Side-chain changes in a minibinder against a DUF1660 prophage protein

The target was the bacterial prophage protein DUF1660, possibly just one domain of it. Its site consisted of a helical stretch bearing both hydrophobic and charged side chains, together with neighboring loops and strands. All structures and changes in binding described here were computed, not measured.

Target sequence: MTPTKLICDLFGHNYRVTKKVTNHVSEYTCKCCKKQLTTNSNGTLTELTPKRQEINYALERLYNGRMMRSQRKSNNSPAY

The starting design was a 79-residue helical minibinder: SREIERMIKKIQRDLRKVDKNVASKGAPAMILILENMIHKAILLLDKPNDDSLGDLVDALLDAHDRHMEIHKKVLAAHN

Structure prediction before any mutation:
């Protein structure tokens, strides 16, 4: 544990959003110590564990797939 | 394949159960179940495009959004 992380634990972290996965799920990184958090299933922030990273990846992939399918339907409008 | 079809059918069954169970078990528990299904559904997306699979994915994402919104409203009501 670095001195910077100990200081953040005592005095508070300054988080910024580093990725918006869905409208409800985001990833956050502390500007100082780089600790990462994400939205948990209960709506609170929790540590961005490897397991949670896999879930967020799947969410992102599925949302991107929805966007691509929606864009494909729009681009396939009849030529008239 | 047969394994993919089994995964699809299980996801469809579990998705129906989520809406039935939210009142008794709460939105956070249902969100966890939905996220596990979403995690498994990634295996289906590494295959060629399939429009019927897209409908299932959309249903999962819609259910996840609904339950996240339900819980957000519950938390706001406790203010």
């Amino acid at each position: 544990m670095t001195p910077t992380k100990l200081i953040c634990d005592l005095f508070g972290h300054n988080y910024r959003v580093t990725k918006k996965v869905t409208n409800h799920v985001s990833e956050y990184t502390c500007k100082c110590c780089k600790k990462q958090l994400t939205t948990n299933s209960n709506g609170t922030l929790t540590e961005l564990t490897p397991k949670r990273q896999e879930i967020n990846y799947a969410l992102e992939r599925l949302y991107n797939g929805r966007m691509m399918r929606s864009q494909r339907k729009s681009n396939n409008s009849p030529a008239y | 394949s047969r394994e993919i079809e089994r995964m699809i059918k299980k996801i469809q069954r579990d998705l129906r159960k989520v809406d039935k169970n939210v009142a008794s078990k709460g939105a956070p528990a249902m969100i966890l179940i939905l996220e596990n299904m979403i995690h498994k559904a990634i295996l289906l997306l590494d295959k060629p495009n399939d429009d019927s699979l897209g409908d299932l994915v959309d249903a999962l994402l819609d259910a996840h959004d609904r339950h996240m919104e339900i819980h957000k409203k519950v938390l706001a009501a406790h203010n």

Round 1 combined E35→D, I38→K, H39→F and D46→E, in and just after binder helix 2, and was predicted to be strongly affinity-reducing. E35 and D46 had formed salt bridges with target R52 and R61, H39 had hydrogen-bonded to target E54, and I38 had rested on target A58, L59 and L62. A lysine against that hydrophobic patch was a plausible liability, but the variant could not be placed reliably and no replacement could be singled out.

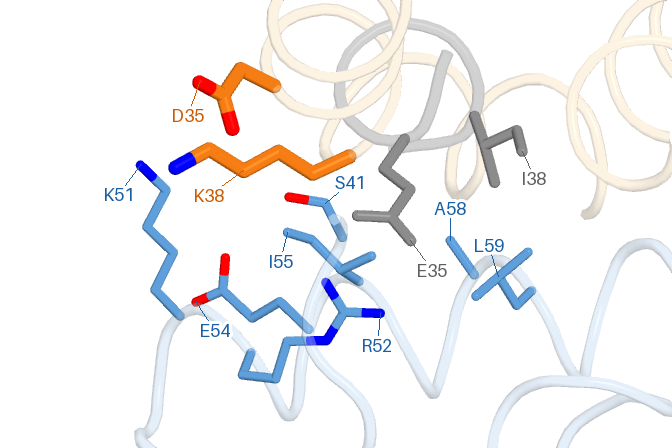
Binder I38→K and E35→D laid onto the earlier pose near target R52, I55, A58 and L59, with old side chains gray, new ones orange and target residues blue. Each close-up shows one of several predicted models, with close polar atoms joined by dashes; the discussion ignores those that don't recur across predictions.

In round 2, modelling D51→P in helix 3 suggested unchanged binding. The aspartate had paired with target R72, whereas proline made no lasting contact. That salt bridge appeared dispensable, and the starting design remained the running best.

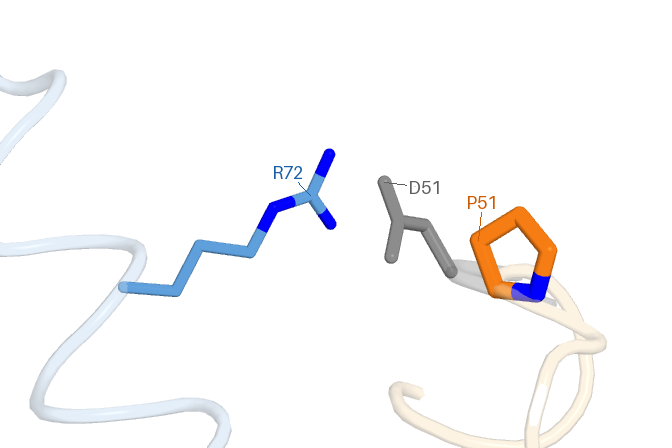
Binder D51→P with target R72.

Round 3 made L45→A in helix 2, with an affinity-neutral prediction. Leucine had leaned on target L62, while alanine only grazed R61 and L62, so bulk here seemed to contribute little. The replacement was not kept.

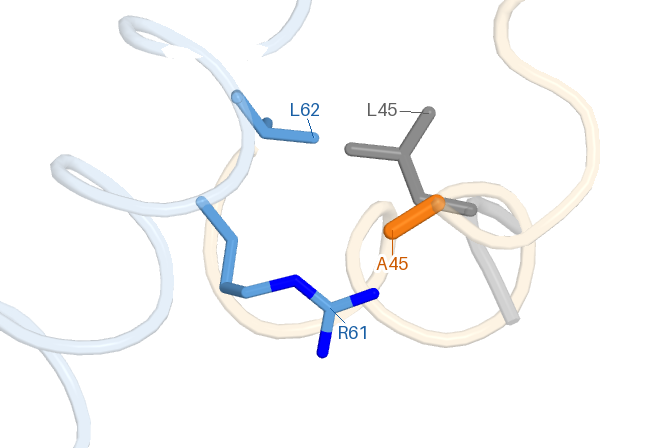
Binder L45→A with target R61 and L62.

The round 4 mutant, D62→R in helix 3, was expected to bind less avidly than the running best. Aspartate had formed a salt bridge with target R66, and arginine put a positive charge beside it instead. Exchanging attraction for repulsion was the likely cause.

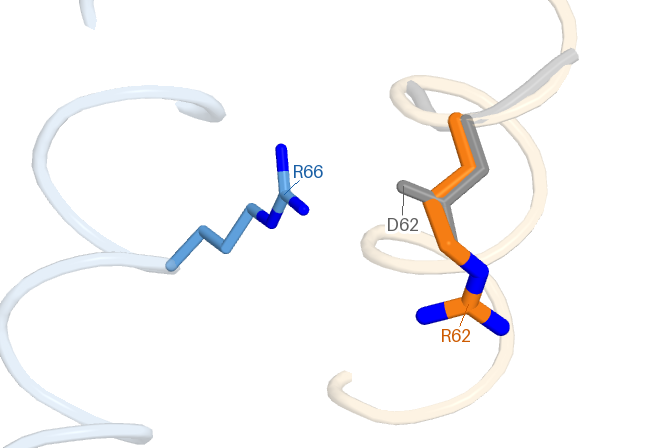
Binder D62→R with target R66.

Round 5 introduced V57→D in helix 3, which was predicted to be strongly affinity-enhancing. Both side chains lay against target L62, but the binder shifted its pose. Binder E35 gained a hydrogen bond to target S41, I42 reached target L59, and L43 met target E54. Binder P28, I31 and E35 lost their packing against target N42, S41 and I55, respectively. The aspartate's own contact did not explain the gain, which may have come from this reseating. The variant became the running best.

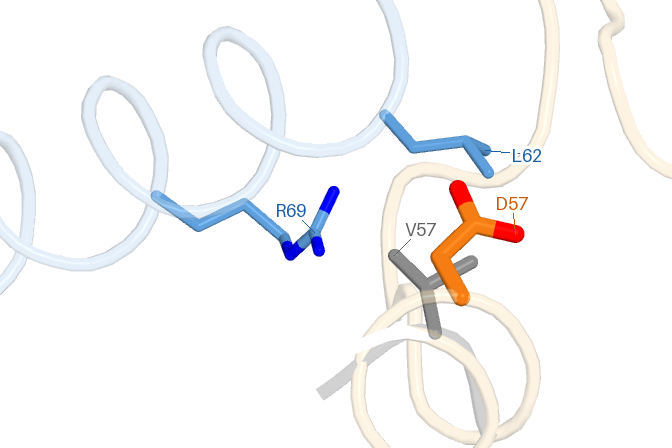
Binder V57→D with target L62 and R69.

For round 6, modelling I33→R and L45→A in helix 2 with D51→P and D57→T in helix 3 suggested better binding. Threonine, with both a methyl and a hydroxyl, kept the contact with target L62 and added a hydrogen bond to R69. Binder G54 also made a backbone hydrogen bond to R69, and H71 bonded to the backbone of target S41. Position 33 stayed off the target, position 45 still skimmed L62, and proline gave up a faint contact with R69. Threonine was an attractive explanation, though it was not tested alone. All four replacements were carried forward in the new running best.

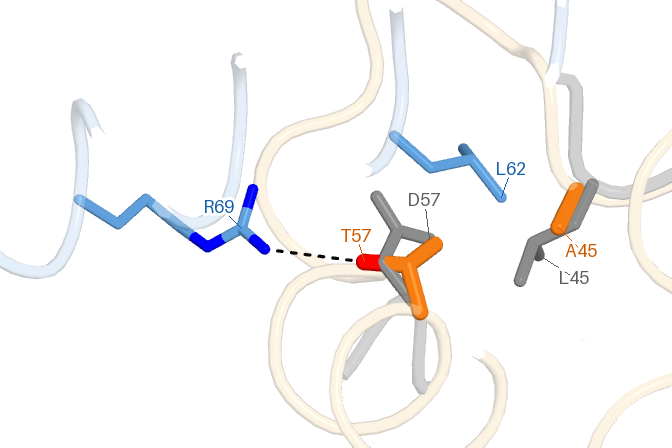
Binder D57→T and L45→A with target L62 and R69.

Round 7 brought together I4→L in helix 1, A45→F in helix 2, and N21→D and P48→A in loops, and the prediction was affinity-neutral. Positions 4 and 21 had no persistent target contact before or after. Phenylalanine settled against target L62, while the loss of proline removed a contact with R61. These effects may have cancelled or simply been small, and none of the replacements was retained.

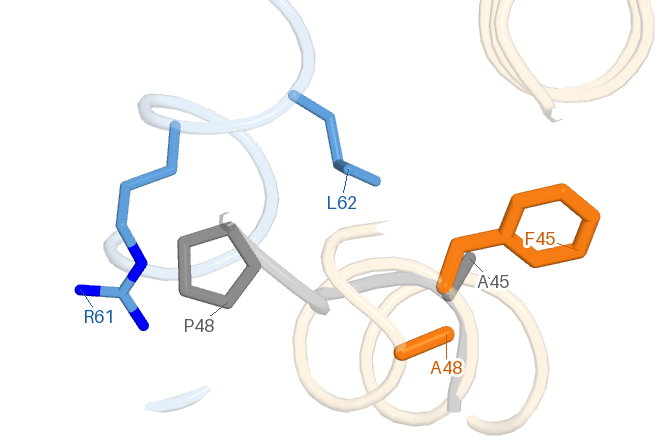
Binder A45→F and P48→A with target R61 and L62.

The round 8 mutant carried P48→D in the loop and D62→A, H71→L and L75→K in helix 3, and was expected to bind far less avidly than the running best. Positions 48 and 62 lost touch with target R61 and R66, and binder D58 also lost its salt bridge to R66. L71 still lay against target S41 and N42 but could not reproduce histidine's hydrogen bonds, and K75 only brushed N42, where leucine had rested. Polar anchoring had thus weakened in two separate regions, which probably accounted for the result.

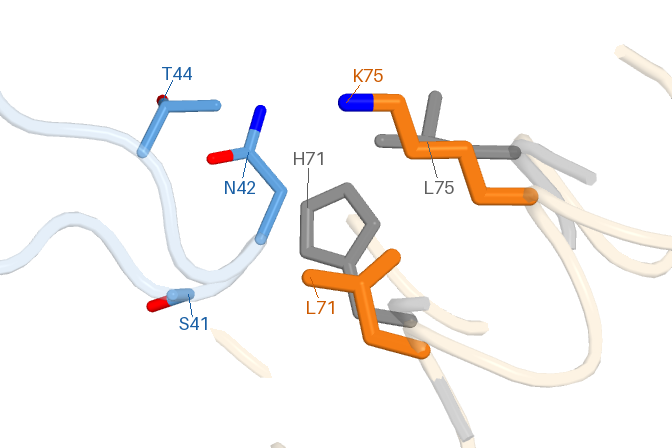
Binder H71→L and L75→K with target S41, N42 and T44.

Round 9 tried H39→V in helix 2, P48→V in the loop, and L61→F and H71→R in helix 3, a set predicted to be strongly affinity-reducing. Binder L61 had nestled among target L62, Y63 and R66, whereas the larger phenylalanine met T22 and Y63. R71 kept contact with target N42 but lost the hydrogen bonds to S41. V39 still touched target I55, and V48 let go of R61. Positions 61 and 71 were the likeliest culprits, although their effects could not be separated.

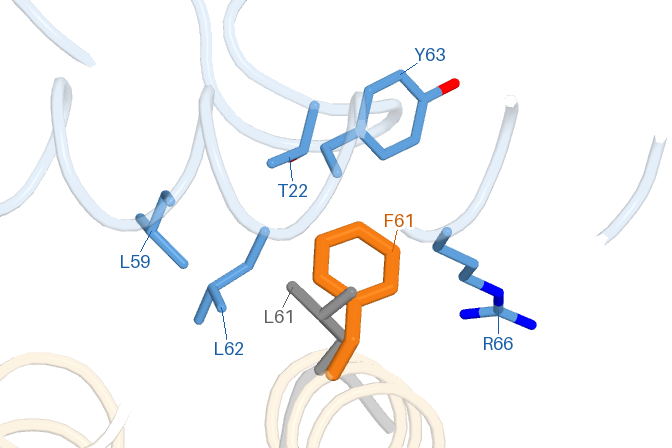
Binder L61→F with target T22, L59, L62, Y63 and R66.

In round 10, modelling D58→S, L61→E, D62→H and L75→D, all in helix 3, suggested much poorer binding. The two aspartates had supplied the salt bridges to target R66 and R69, and L75 had rested on target N42. No trustworthy pose emerged. Removing those acids while putting a charge in the hydrophobic seat of L61 plausibly undermined the whole face.

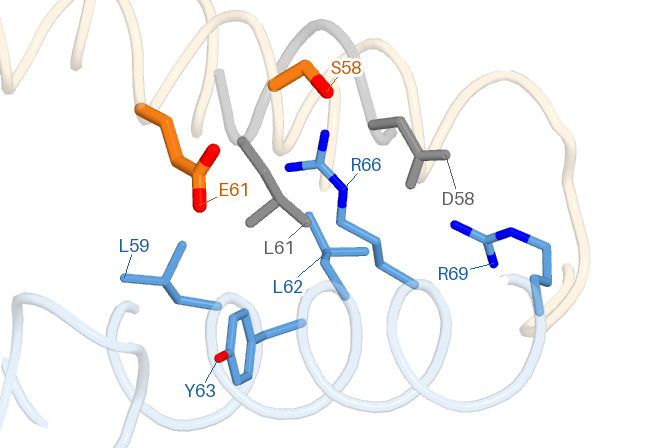
Binder L61→E and D58→S laid onto the earlier pose near target L62, Y63, R66 and R69.

Round 11 made H64→G in helix 3, with an affinity-neutral prediction. Histidine's contact with target L59 disappeared, as did the bond from binder H71 to the backbone of target S41. Neither seemed essential, but the running best stayed as it was.

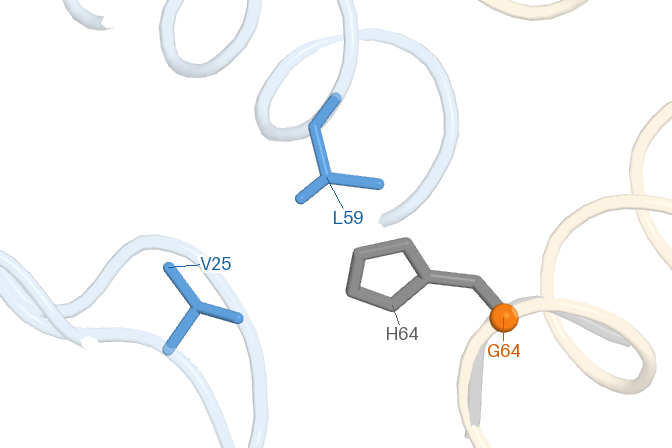
Binder H64→G with target V25 and L59.

The round 12 mutant, L75→H near the end of helix 3, was expected to bind about as well as the running best. Histidine lay against target N42 as leucine had, suggesting that this polar neighbor accepted either. Binder M68 gained contact with target V25, and H71 again lost its bond to the S41 backbone. The replacement was not adopted.

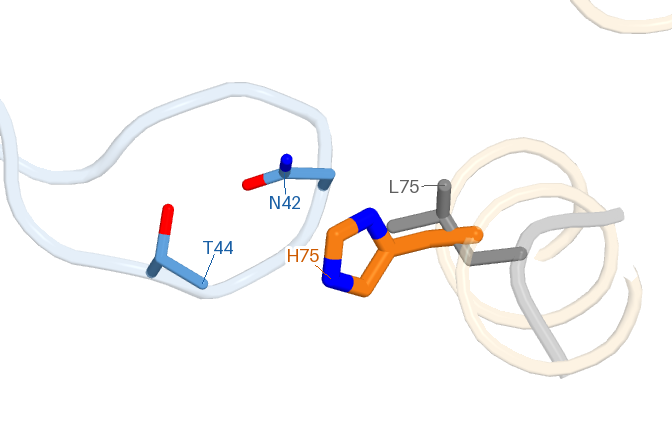
Binder L75→H with target N42 and T44.

Round 13 combined L43→M in helix 2 with L61→I, D62→R and K72→E in helix 3, and was predicted to be strongly affinity-reducing. M43 preserved the contacts with target E54 and I55, and I61 those with L62, Y63 and R66, while E72 largely withdrew from target N42. R62 made no lasting contact, and the salt bridges from both binder positions 58 and 62 to R66 vanished. Given round 4, the charge reversal at 62 probably contributed, though it need not have explained the whole drop.

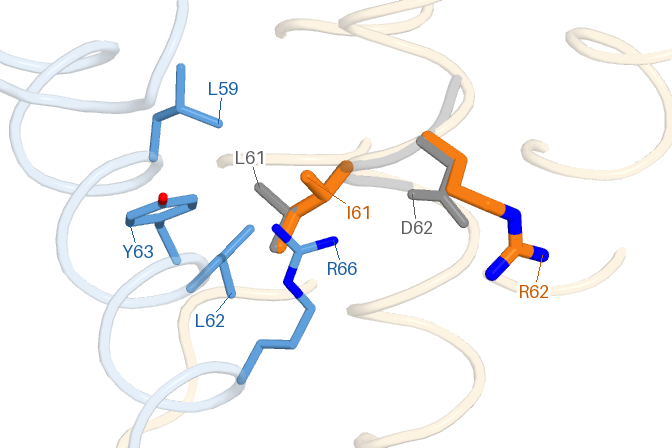
Binder L61→I and D62→R with target L59, L62, Y63 and R66.

For round 14, modelling E35→D in helix 2 with T57→N, D65→G and K72→L in helix 3 suggested essentially unchanged binding. The shorter D35 still hydrogen-bonded to target S41. N57 stayed against target L62 without threonine's bond to R69, a reason not to credit that bond alone for round 6. Positions 65 and 72 loosened their contacts with target H24 and N42, apparently at little cost. The set was not kept.

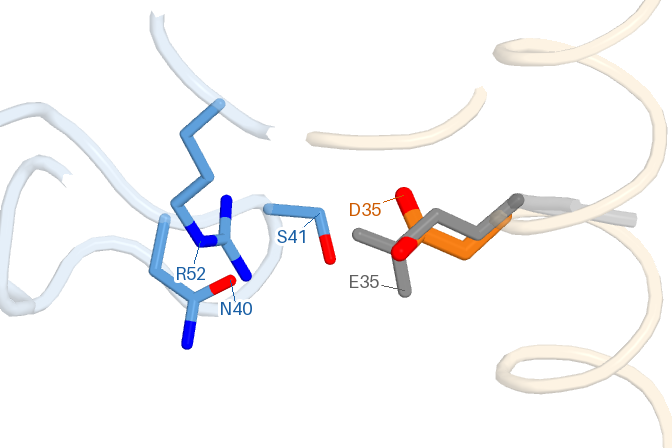
Binder E35→D with target N40, S41 and R52.

Round 15 made E35→R and I42→K in helix 2 and D58→Y and L61→S in helix 3, and the prediction was strongly affinity-reducing. Binder I42 had covered target A58, L59 and L62, with L61 covering the adjoining surface, while E35 had bonded to target S41 and D58 to R66 and R69. The variant had no dependable placement. It had probably lost too much hydrophobic and charge complementarity at once.

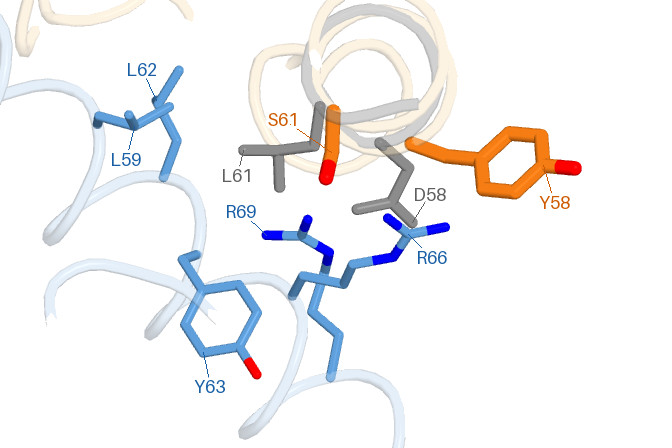
Binder D58→Y and L61→S laid onto the earlier pose near target L62, Y63, R66 and R69.

The round 16 mutant, L60→F in helix 3, was expected to bind far less avidly than the running best. Leucine had only grazed target L62, whereas phenylalanine pressed against L59 and L62, and the pose moved. Binder P28 and E35 regained their starting contacts with target N42 and I55, while I42 left L59 and L43 left E54. The ring seemed to wedge the binder out of the seating reached in round 5, so added hydrophobic contact came at a price.

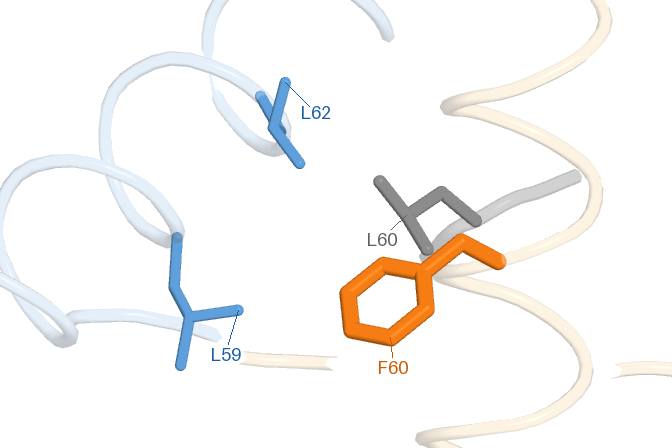
Binder L60→F with target L59 and L62.

Round 17 combined A45→W in helix 2 with T57→W, L61→A and D62→F in helix 3, and was predicted to be strongly affinity-reducing. Both tryptophans touched target L62, and W45 also met R61, but position 57 lost its bond to R69. A61 kept leucine's neighbors with a much smaller side chain, and both its backbone and binder D65 hydrogen-bonded to target Y63. F62 scarcely reached target R66, which lost its salt bridges to positions 58 and 62. The new contacts apparently could not make up for these losses.

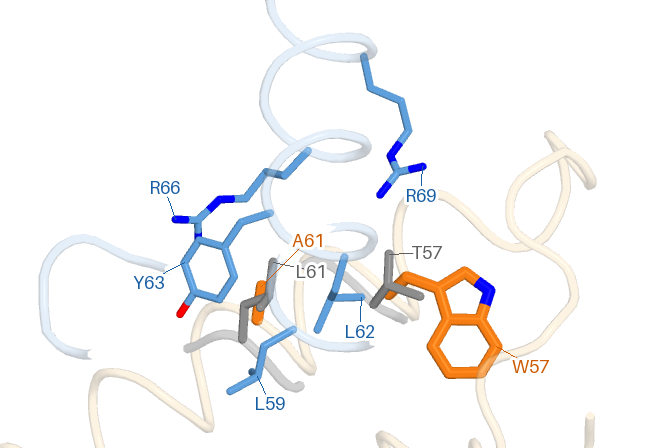
Binder L61→A and T57→W with target L62, Y63, R66 and R69.

In round 18, modelling H39→N in helix 2 suggested unchanged binding. Asparagine lay against target I55 as histidine had, so the ring appeared unnecessary. The running best was retained.

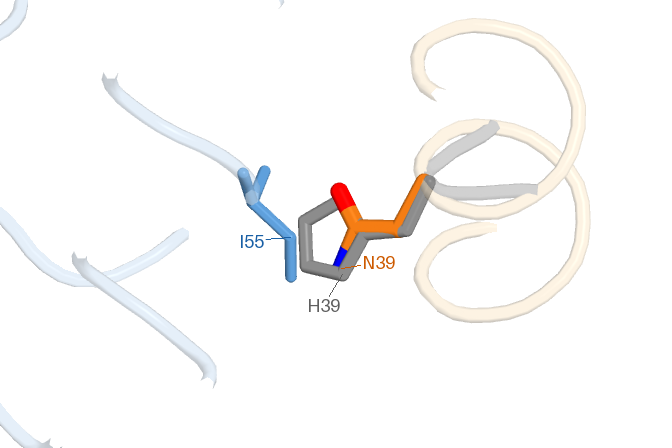
Binder H39→N with target I55.

The overall best was the round 6 design, which differed from the start by I33→R, L45→A, D51→P and V57→T. It had a confidently modelled interface and was predicted to bind far better than the starting design.

Final sequence: SREIERMIKKIQRDLRKVDKNVASKGAPAMILRLENMIHKAILLADKPNDPSLGDLTDALLDAHDRHMEIHKKVLAAHN

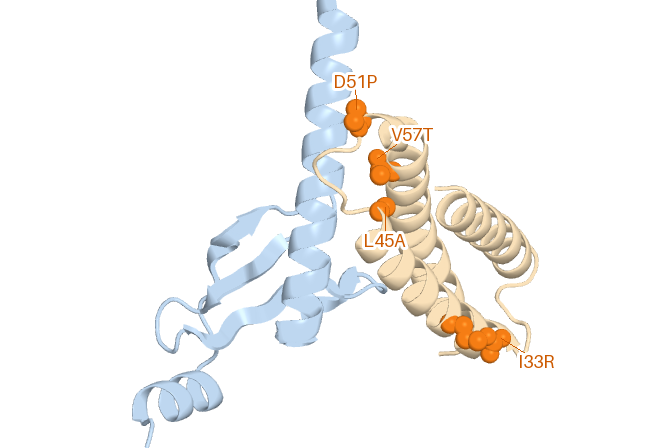
The final complex, with the target pale blue, the binder pale orange and the side chains that differ from the start as orange spheres.

The predictions favored a binder that covered the target's L59, L62 and Y63 surface with aliphatic side chains, I42 and L61, and met target R66 and R69 with acids at 58 and 62. They also favored a small polar residue at 57, and hydrogen-bonding partners for target S41 at 35 and 71. Of these, only positions 57 and 62 were changed alone, so the case for the others rested on contacts and combined replacements. Binder positions 39, 45, 51, 64 and 75 each tolerated a single replacement. The things to avoid were a positive charge facing R66, an aromatic ring at 60 and, less certainly, charged residues against the hydrophobic patch or any departure from leucine at 61.